The starting design was a minibinder of 93 residues, with no settled position against its target, a histidine kinase/HSP90-like ATPase domain-containing protein from Paenibacillus baekrokdamisoli. Every structure and effect described here was computed, and none was measured.

Target sequence: MEVNKIKECITQRYPKWNVYIEPSGRSVWVSMNDGGINFFEVEVREEGVGITRRREVEEIDFSGHDEAFKDLEETFIYIDKNLIMK

Starting binder sequence: LVVYFRGVKLTLEQIEEYVRFVMREALGKEVKSIAVTEFEDDKGYAYVISEDGDWYKFKLTLVDYGGHPWLNVNLEESPDDRSVRVRFLLKKQ

Here is the predicted structure of the unmutated complex.
């Protein structure tokens, strides 16, 4: 999926979130947060989407995956179900 | 090679140290050599040969994220199509 399409999907669904998108190799990496405690790291590839929640800002951040989904829509459903409201 | 980003100085030696860290901690490989390109628009590359003879290409990106300057180290090419990103918080001097 192309970067511009990914950006449109995220911005339409999460218009007030802070989003950083970085294509690299076969992956498009997305860092997104709601300005509070909900931080997610997403890796988009042709074969699927991986996601992890970040709990805190660390001096060194290794991105791994808590869950994997076939596409962004399933990933967004996961995000919405796992939002921590404060 | 010296790069300045958001008031932080980043030297070639520091970049190489970050890349060696990623090779060791994320990939389990010791580094034989590293070649780092000049940065254009806050982006550069590192070409790495591991001690066992494999080669790796990393994309290096300077990013202001969450109000902090970071160096993103993304694995772009590897012998087994691994997917790795490590981010380092850059500290001001």
């Amino acid at each position: 999926m192309e970067v511009n399409k990914i950006k449109e999907c995220i911005t339409q669904r999460y218009p007030k979130w802070n989003v950083y998108i970085e294509p690299s190799g076969r992956s498009v990496w997305v860092s997104m947060n709601d300005g509070g405690i909900n931080f997610f790291e997403v890796e988009v590839r042709e074969e699927g989407v991986g996601i992890t929640r970040r709990r805190e800002v660390e001096e060194i951040d290794f991105s791994g995956h808590d869950e994997a989904f076939k596409d962004l829509e399933e990933t967004f459903i996961y995000i919405d179900k796992n939002l921590i409201m404060k | 090679l010296v790069v300045y980003f958001r008031g932080v100085k980043l030297t070639l030696e520091q970049i190489e140290e970050y890349v060696r860290f990623v090779m060791r901690e994320a990939l389990g490989k010791e580094v034989k050599s590293i070649a780092v390109t000049e940065f254009e628009d806050d982006k550069g590359y590192a070409y790495v040969i591991s001690e066992d003879g494999d080669w790796y290409k990393f994309k290096l990106t300077l990013v202001d994220y969450g109000g902090h300057p970071w160096l993103n180290v993304n694995l772009e090419e590897s012998p087994d199509d691994r997917s790795v990103r490590v981010r380092f918080l850059l500290k001001k001097q």

Each variant was compared with the parent sequence, the best design up to that point. All mutations were in the binder.

Introducing V63->F brought a decline in predicted binding. The fifth strand gained an aromatic ring in place of a small branched side chain, but neither version docked reliably, so no contact could explain the loss.

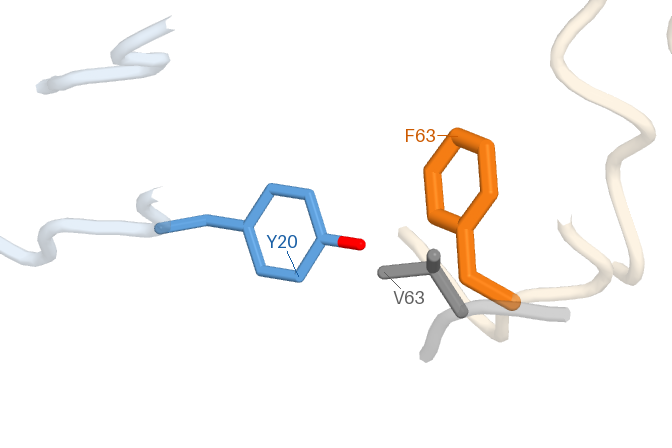
V63->F beside target Y20, with the old side chain gray, the new one orange and target residues blue. Each close-up shows one of several predicted models, with close polar atoms joined by dashes; a bond that most other predictions lack is treated as absent in the text.

Variant W70->Y behaved in the model as the equal of the parent sequence. Exchanging one aromatic residue for another in the sixth strand left the binder's placement uncertain.

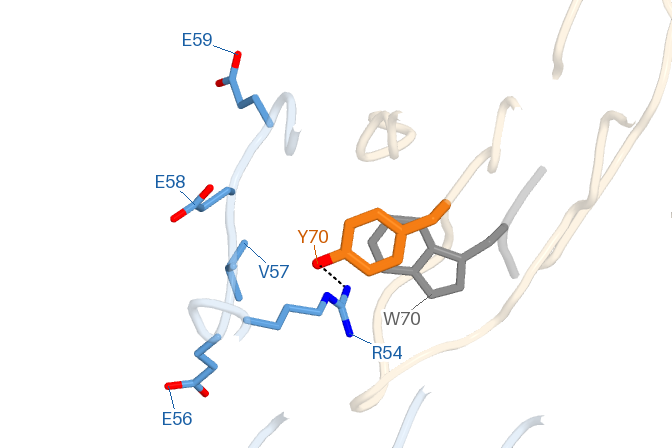
W70->Y with target R54 and E56 to E59.

If L89->Y were made, the prediction ran, binding would be compromised. This put a larger, more polar side chain in the seventh strand, again with no dependable pose to interpret.

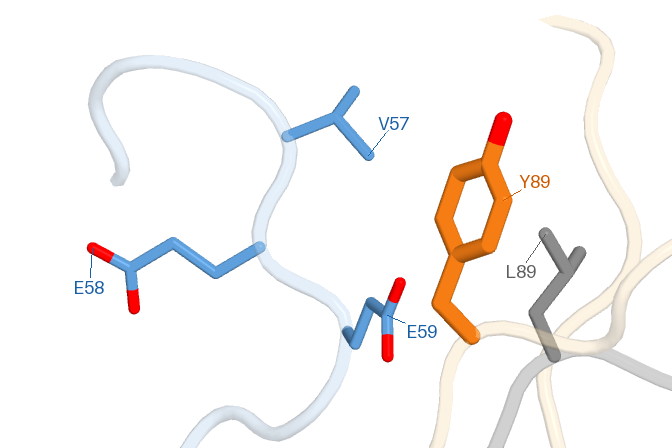
L89->Y with target V57, E58 and E59.

With E76->Y in place, predicted binding fell. The sixth strand lost a negative charge and gained a ring, but the docking remained too uncertain to say which mattered.

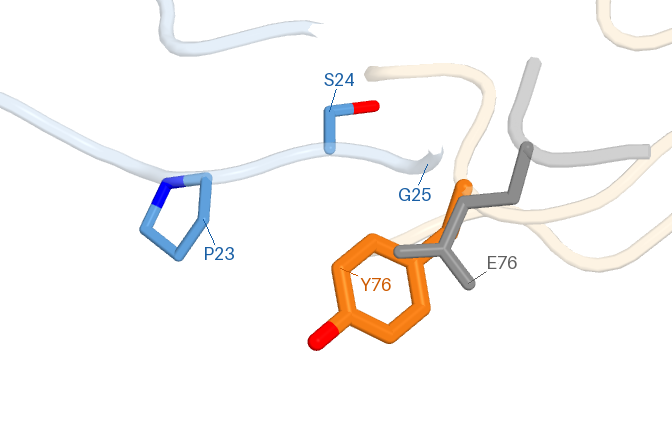
E76->Y with target P23, S24 and G25.

F21->L was evaluated next, and the resulting binder was modelled as about as tight as the parent sequence. The phenylalanine, in the first helix, had no reliable placement. Leucine only grazed target I60 and F62, and the mutation was not kept.

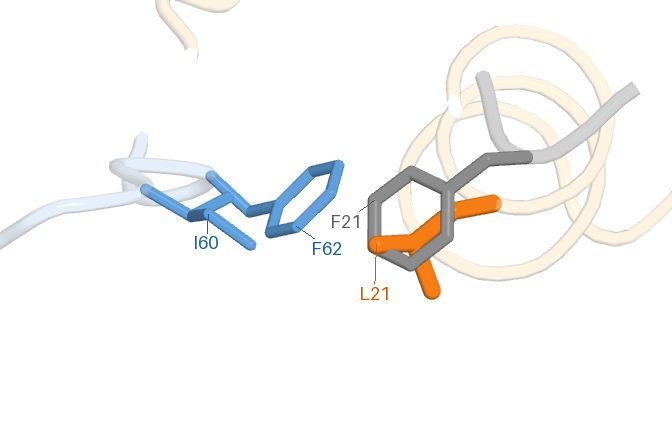
F21->L with target I60 and F62.

Introducing R87->Y lowered predicted binding. It removed a long, positively charged side chain from the seventh strand, though without a trustworthy pose for either design the cause stayed open.

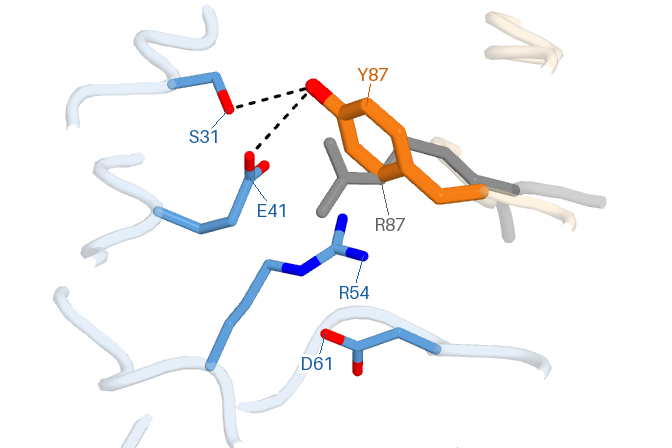
R87->Y with target S31, E41, R54 and D61.

Variant V84->Q behaved as a greatly improved binder in the model and became the parent sequence. The complex now had a defined pose, with Q84 in the seventh strand hydrogen bonded to target S63. Valine's side chain cannot make such a bond, so the amide may have helped fix the strand against the target.

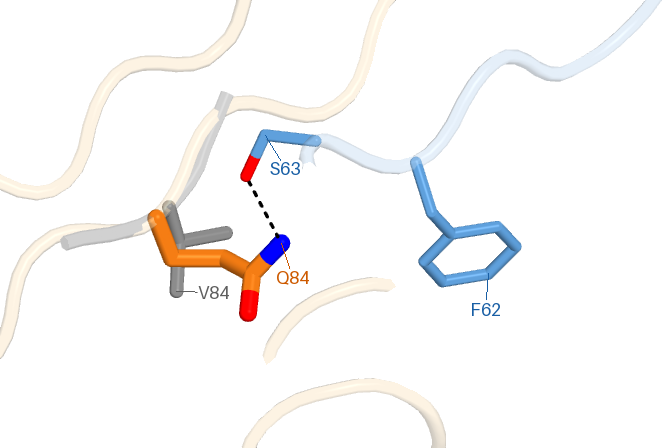
V84->Q with target F62 and S63.

If F88->H were made, binding was expected to be severely compromised. F88, also in the seventh strand, had rested against target I60, and with histidine the defined pose was lost. A smaller, polar ring was probably a poor partner for that hydrocarbon side chain.

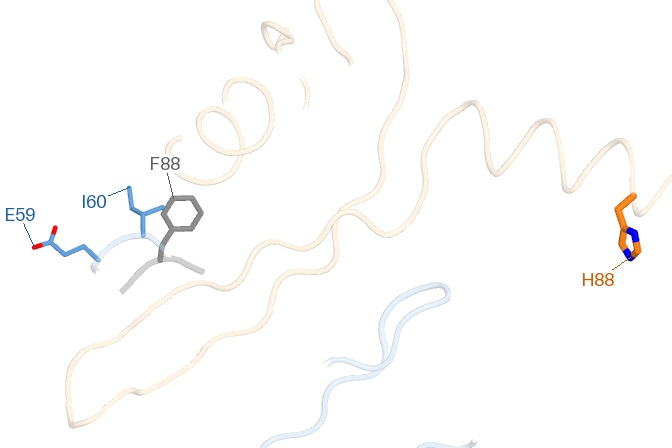
F88->H with target E59 and I60, the variant laid onto the earlier design's pose.

With Y65->Q + S83->Y in place, predicted binding fell steeply. Y65, in the fifth strand, had lain against target Y20, S31 and F39 and hydrogen bonded to N33, while the loop residue S83 had hydrogen bonded to target E43. The variant no longer docked reliably. Lost aromatic packing or a crowded loop could each have been responsible.

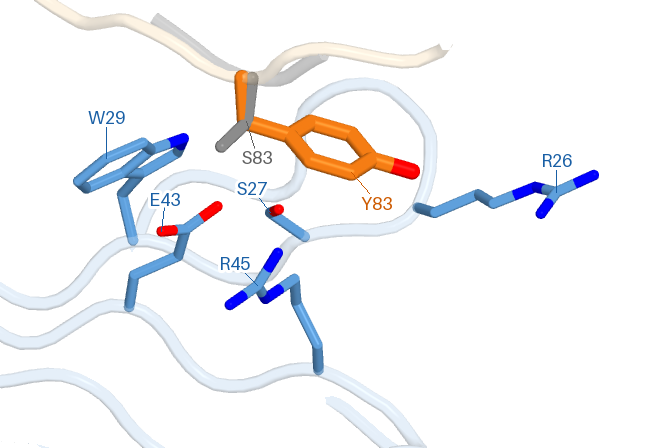
S83->Y with target R26, S27, W29, E43 and R45.

R87->H gave a binder modelled as looser than the parent sequence. Arginine had formed salt bridges with target E41 and D61 and a hydrogen bond to S31, despite the like charge of target R54 nearby. Histidine kept the backbone pairing with D61 and hydrogen bonded to target E41 and S63, but the salt bridges disappeared, as did the bond from binder Q84 to target S63. This acidic patch appeared to prefer a full positive charge.

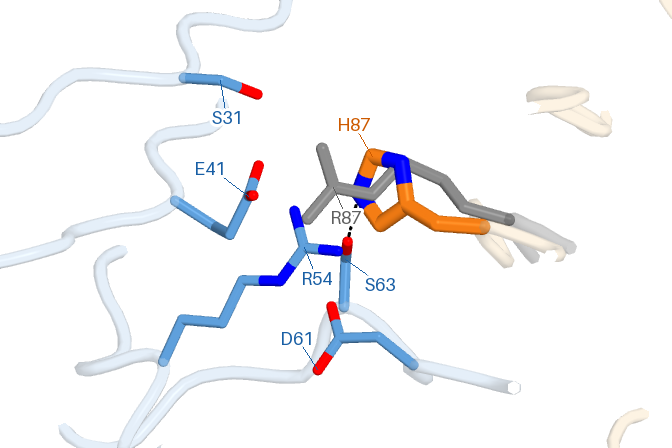
R87->H with target S31, E41, R54, D61 and S63.

Introducing S83->G + L89->K produced a decline in predicted binding. Glycine gave up the hydrogen bond to target E43 and barely reached its surroundings. Lysine preserved leucine's packing and backbone pairing with target E59. The missing hydroxyl was a plausible cause, but the mutations were not separated, and binder T61 and Y65 also lost some packing.

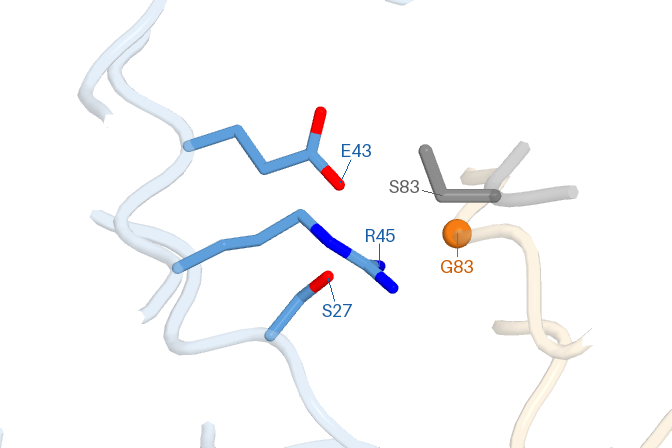
S83->G with target S27, E43 and R45.

Variant Q84->Y behaved as a binder equivalent to the parent sequence in the model, and was not kept. Tyrosine replaced glutamine's hydrogen bond to target S63 with one to that residue's backbone. It also leaned on target F62, while binder A26 lost contact there. The position seemed to accept different side chains able to hydrogen bond.

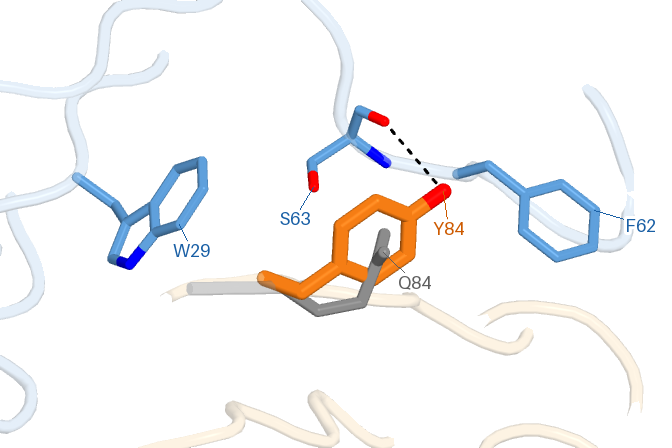
Q84->Y with target W29, F62 and S63.

If N74->L were made, binding was expected to improve, and this mutation was carried forward. Asparagine, in the sixth strand, had hydrogen bonded to target E22 and touched S24. Leucine packed against both and reached target W29. Target E22 also lost its hydrogen bonds from binder T61 and N72 but gained salt bridges with binder K43 and K59, while T61 bonded to target Y20. The benefit probably combined new nonpolar packing with this change of partners.

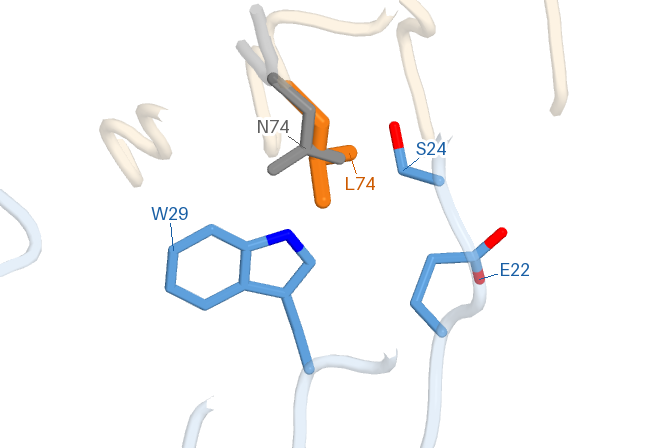
N74->L with target E22, S24 and W29.

With V63->F in place, now in the docked parent sequence, predicted binding fell. Both side chains packed against target Y20, so the ring found no new partner. Binder T61 lost its hydrogen bond to Y20 and binder K91 its packing on target E59, suggesting that the extra bulk disturbed the fit.

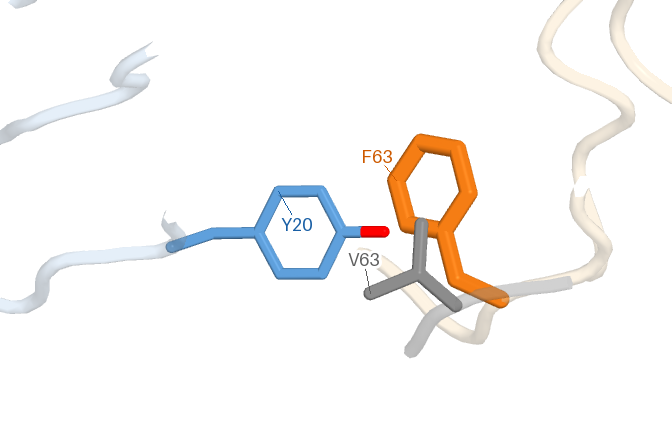
V63->F with target Y20.

R85->K yielded a binder predicted to be looser than the parent sequence. From the seventh strand, arginine had formed salt bridges with target E41 and D61 and hydrogen bonded to the D61 backbone. Lysine retained the E41 bridge, the packing on target W29 and the backbone pairing with target S63, but let go of D61. It also bonded to target S31, which binder R87 ceased to do. Charge alone seemed insufficient, since arginine's broad guanidinium group could span both acids.

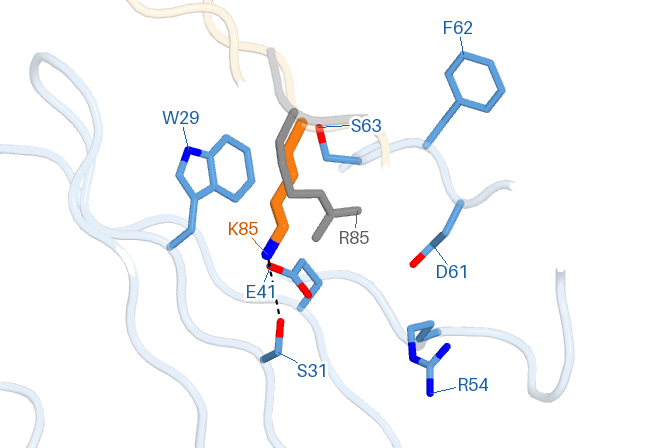
R85->K with target W29, S31, E41, R54, D61, F62 and S63.

Introducing S83->K caused a large drop in predicted binding. Serine's hydrogen bond to target E43 gave way to an uncertain pose. Although lysine might have paired with that glutamate, its length, or its charge near target R45, may have prevented a fit. A preference for a small hydroxyl would also agree with the earlier tyrosine and glycine variants.

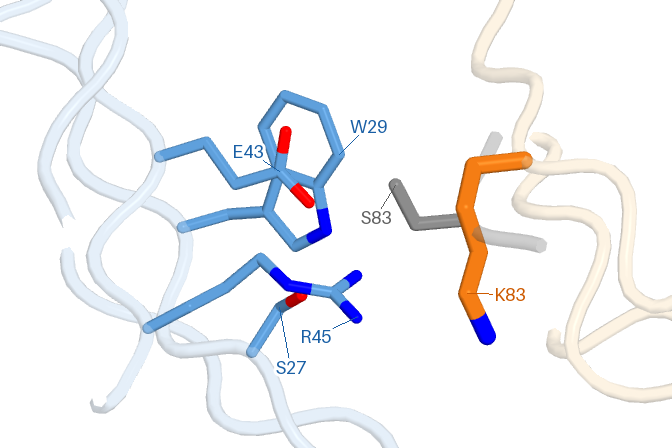
S83->K with target S27, W29, E43 and R45.

Variant Y65->H + R87->F behaved as a badly compromised binder in the model, with no reliable docking. Y65 had packed on target Y20 and S31 and hydrogen bonded to N33 and the M32 backbone, and R87 had bridged target E41 and D61. Phenylalanine could not supply those salt bridges, and histidine had less reach than tyrosine, but their shares of the loss were unknown.

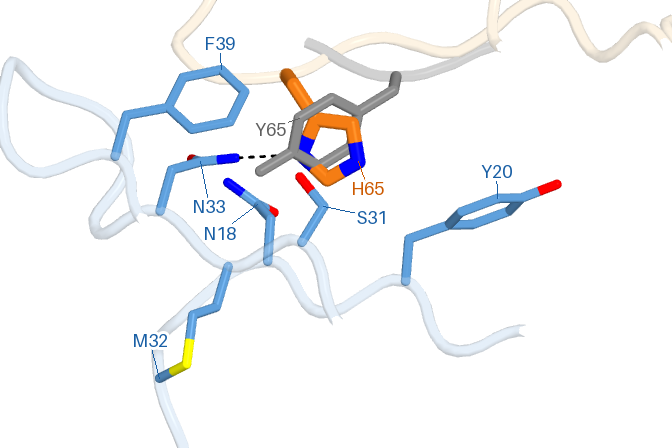
Y65->H with target N18, Y20, S31, M32, N33 and F39.

If F21->N were made, binding was expected to suffer greatly. The helix's phenylalanine had covered target I60 and F62, whereas asparagine merely brushed F62. Farther away, binder T61 and Y65 lost their hydrogen bonds to target Y20 and N33. The patch probably needed a sizeable nonpolar partner, consistent with leucine's being tolerated earlier, albeit in a poorly docked design.

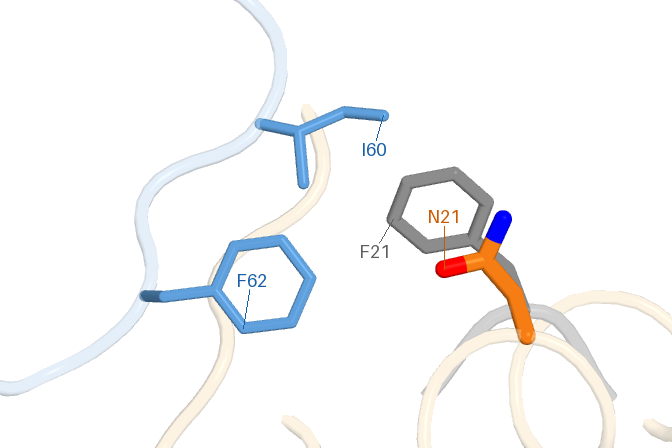
F21->N with target I60 and F62.

With E76->D + D81->E in place, predicted binding rose, and both mutations were kept. E76 had rested on target S24 and G25. The shorter aspartate hydrogen bonded to S24, as did the backbone of neighbouring binder L75. In the loop, E81 gave up aspartate's salt bridge with target R26 and made only glancing contact with R26 and R45. The new bonds to S24 may have outweighed that loss, but neither mutation was tested alone.

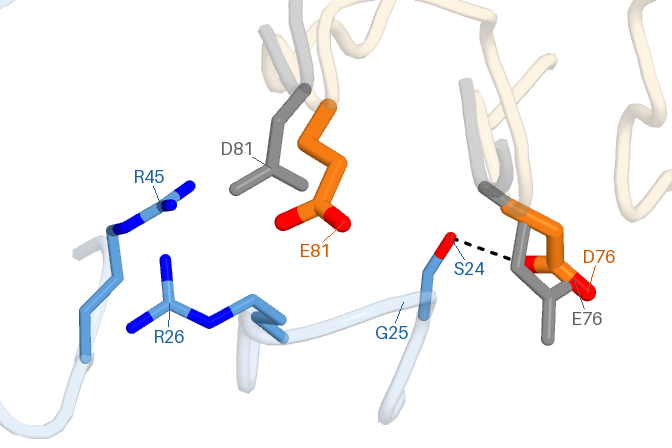
E76->D + D81->E with target S24, G25, R26 and R45.

The best design thus carried N74->L + E76->D + D81->E + V84->Q. It was predicted to bind far better than the starting design, through a confidently modelled interface.

Final binder sequence: LVVYFRGVKLTLEQIEEYVRFVMREALGKEVKSIAVTEFEDDKGYAYVISEDGDWYKFKLTLVDYGGHPWLNVLLDESPDERSQRVRFLLKKQ

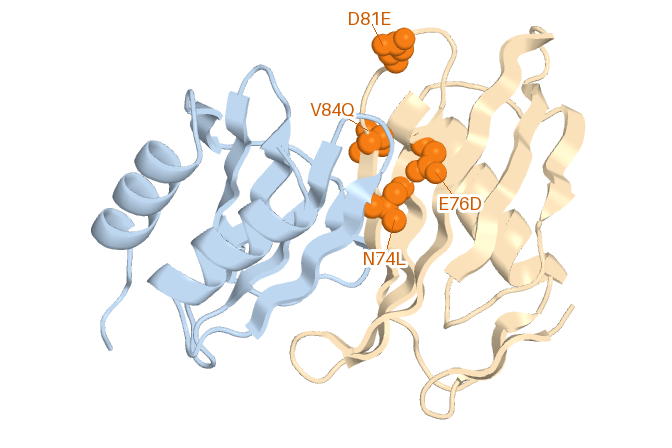
The whole final complex, with the target pale blue, the binder pale orange and the side chains that differ from the start as orange spheres.

The predictions favored a binder whose seventh strand paired its backbone with target E59, D61 and S63. Along that strand, they favored arginines at 85 and 87 facing target E41 and D61, and a hydrogen-bonding side chain at 84, glutamine or tyrosine, for target S63. Just before it, a small serine at 83 suited target E43 and R45. Nonpolar contact came from binder F21 on target I60 and F62, F88 on I60, and L74 on target W29. Binder K43 and K59 complemented target E22, D76 bonded to target S24, and Y65 supplied packing and hydrogen bonds around target Y20 and N33, though Y65 and D76 were never isolated as causes.

The changes that the predictions disfavored were polar replacements at binder 21 or 88, an aromatic ring at 63, a long side chain at 83, and giving up either arginine, even for lysine at 85.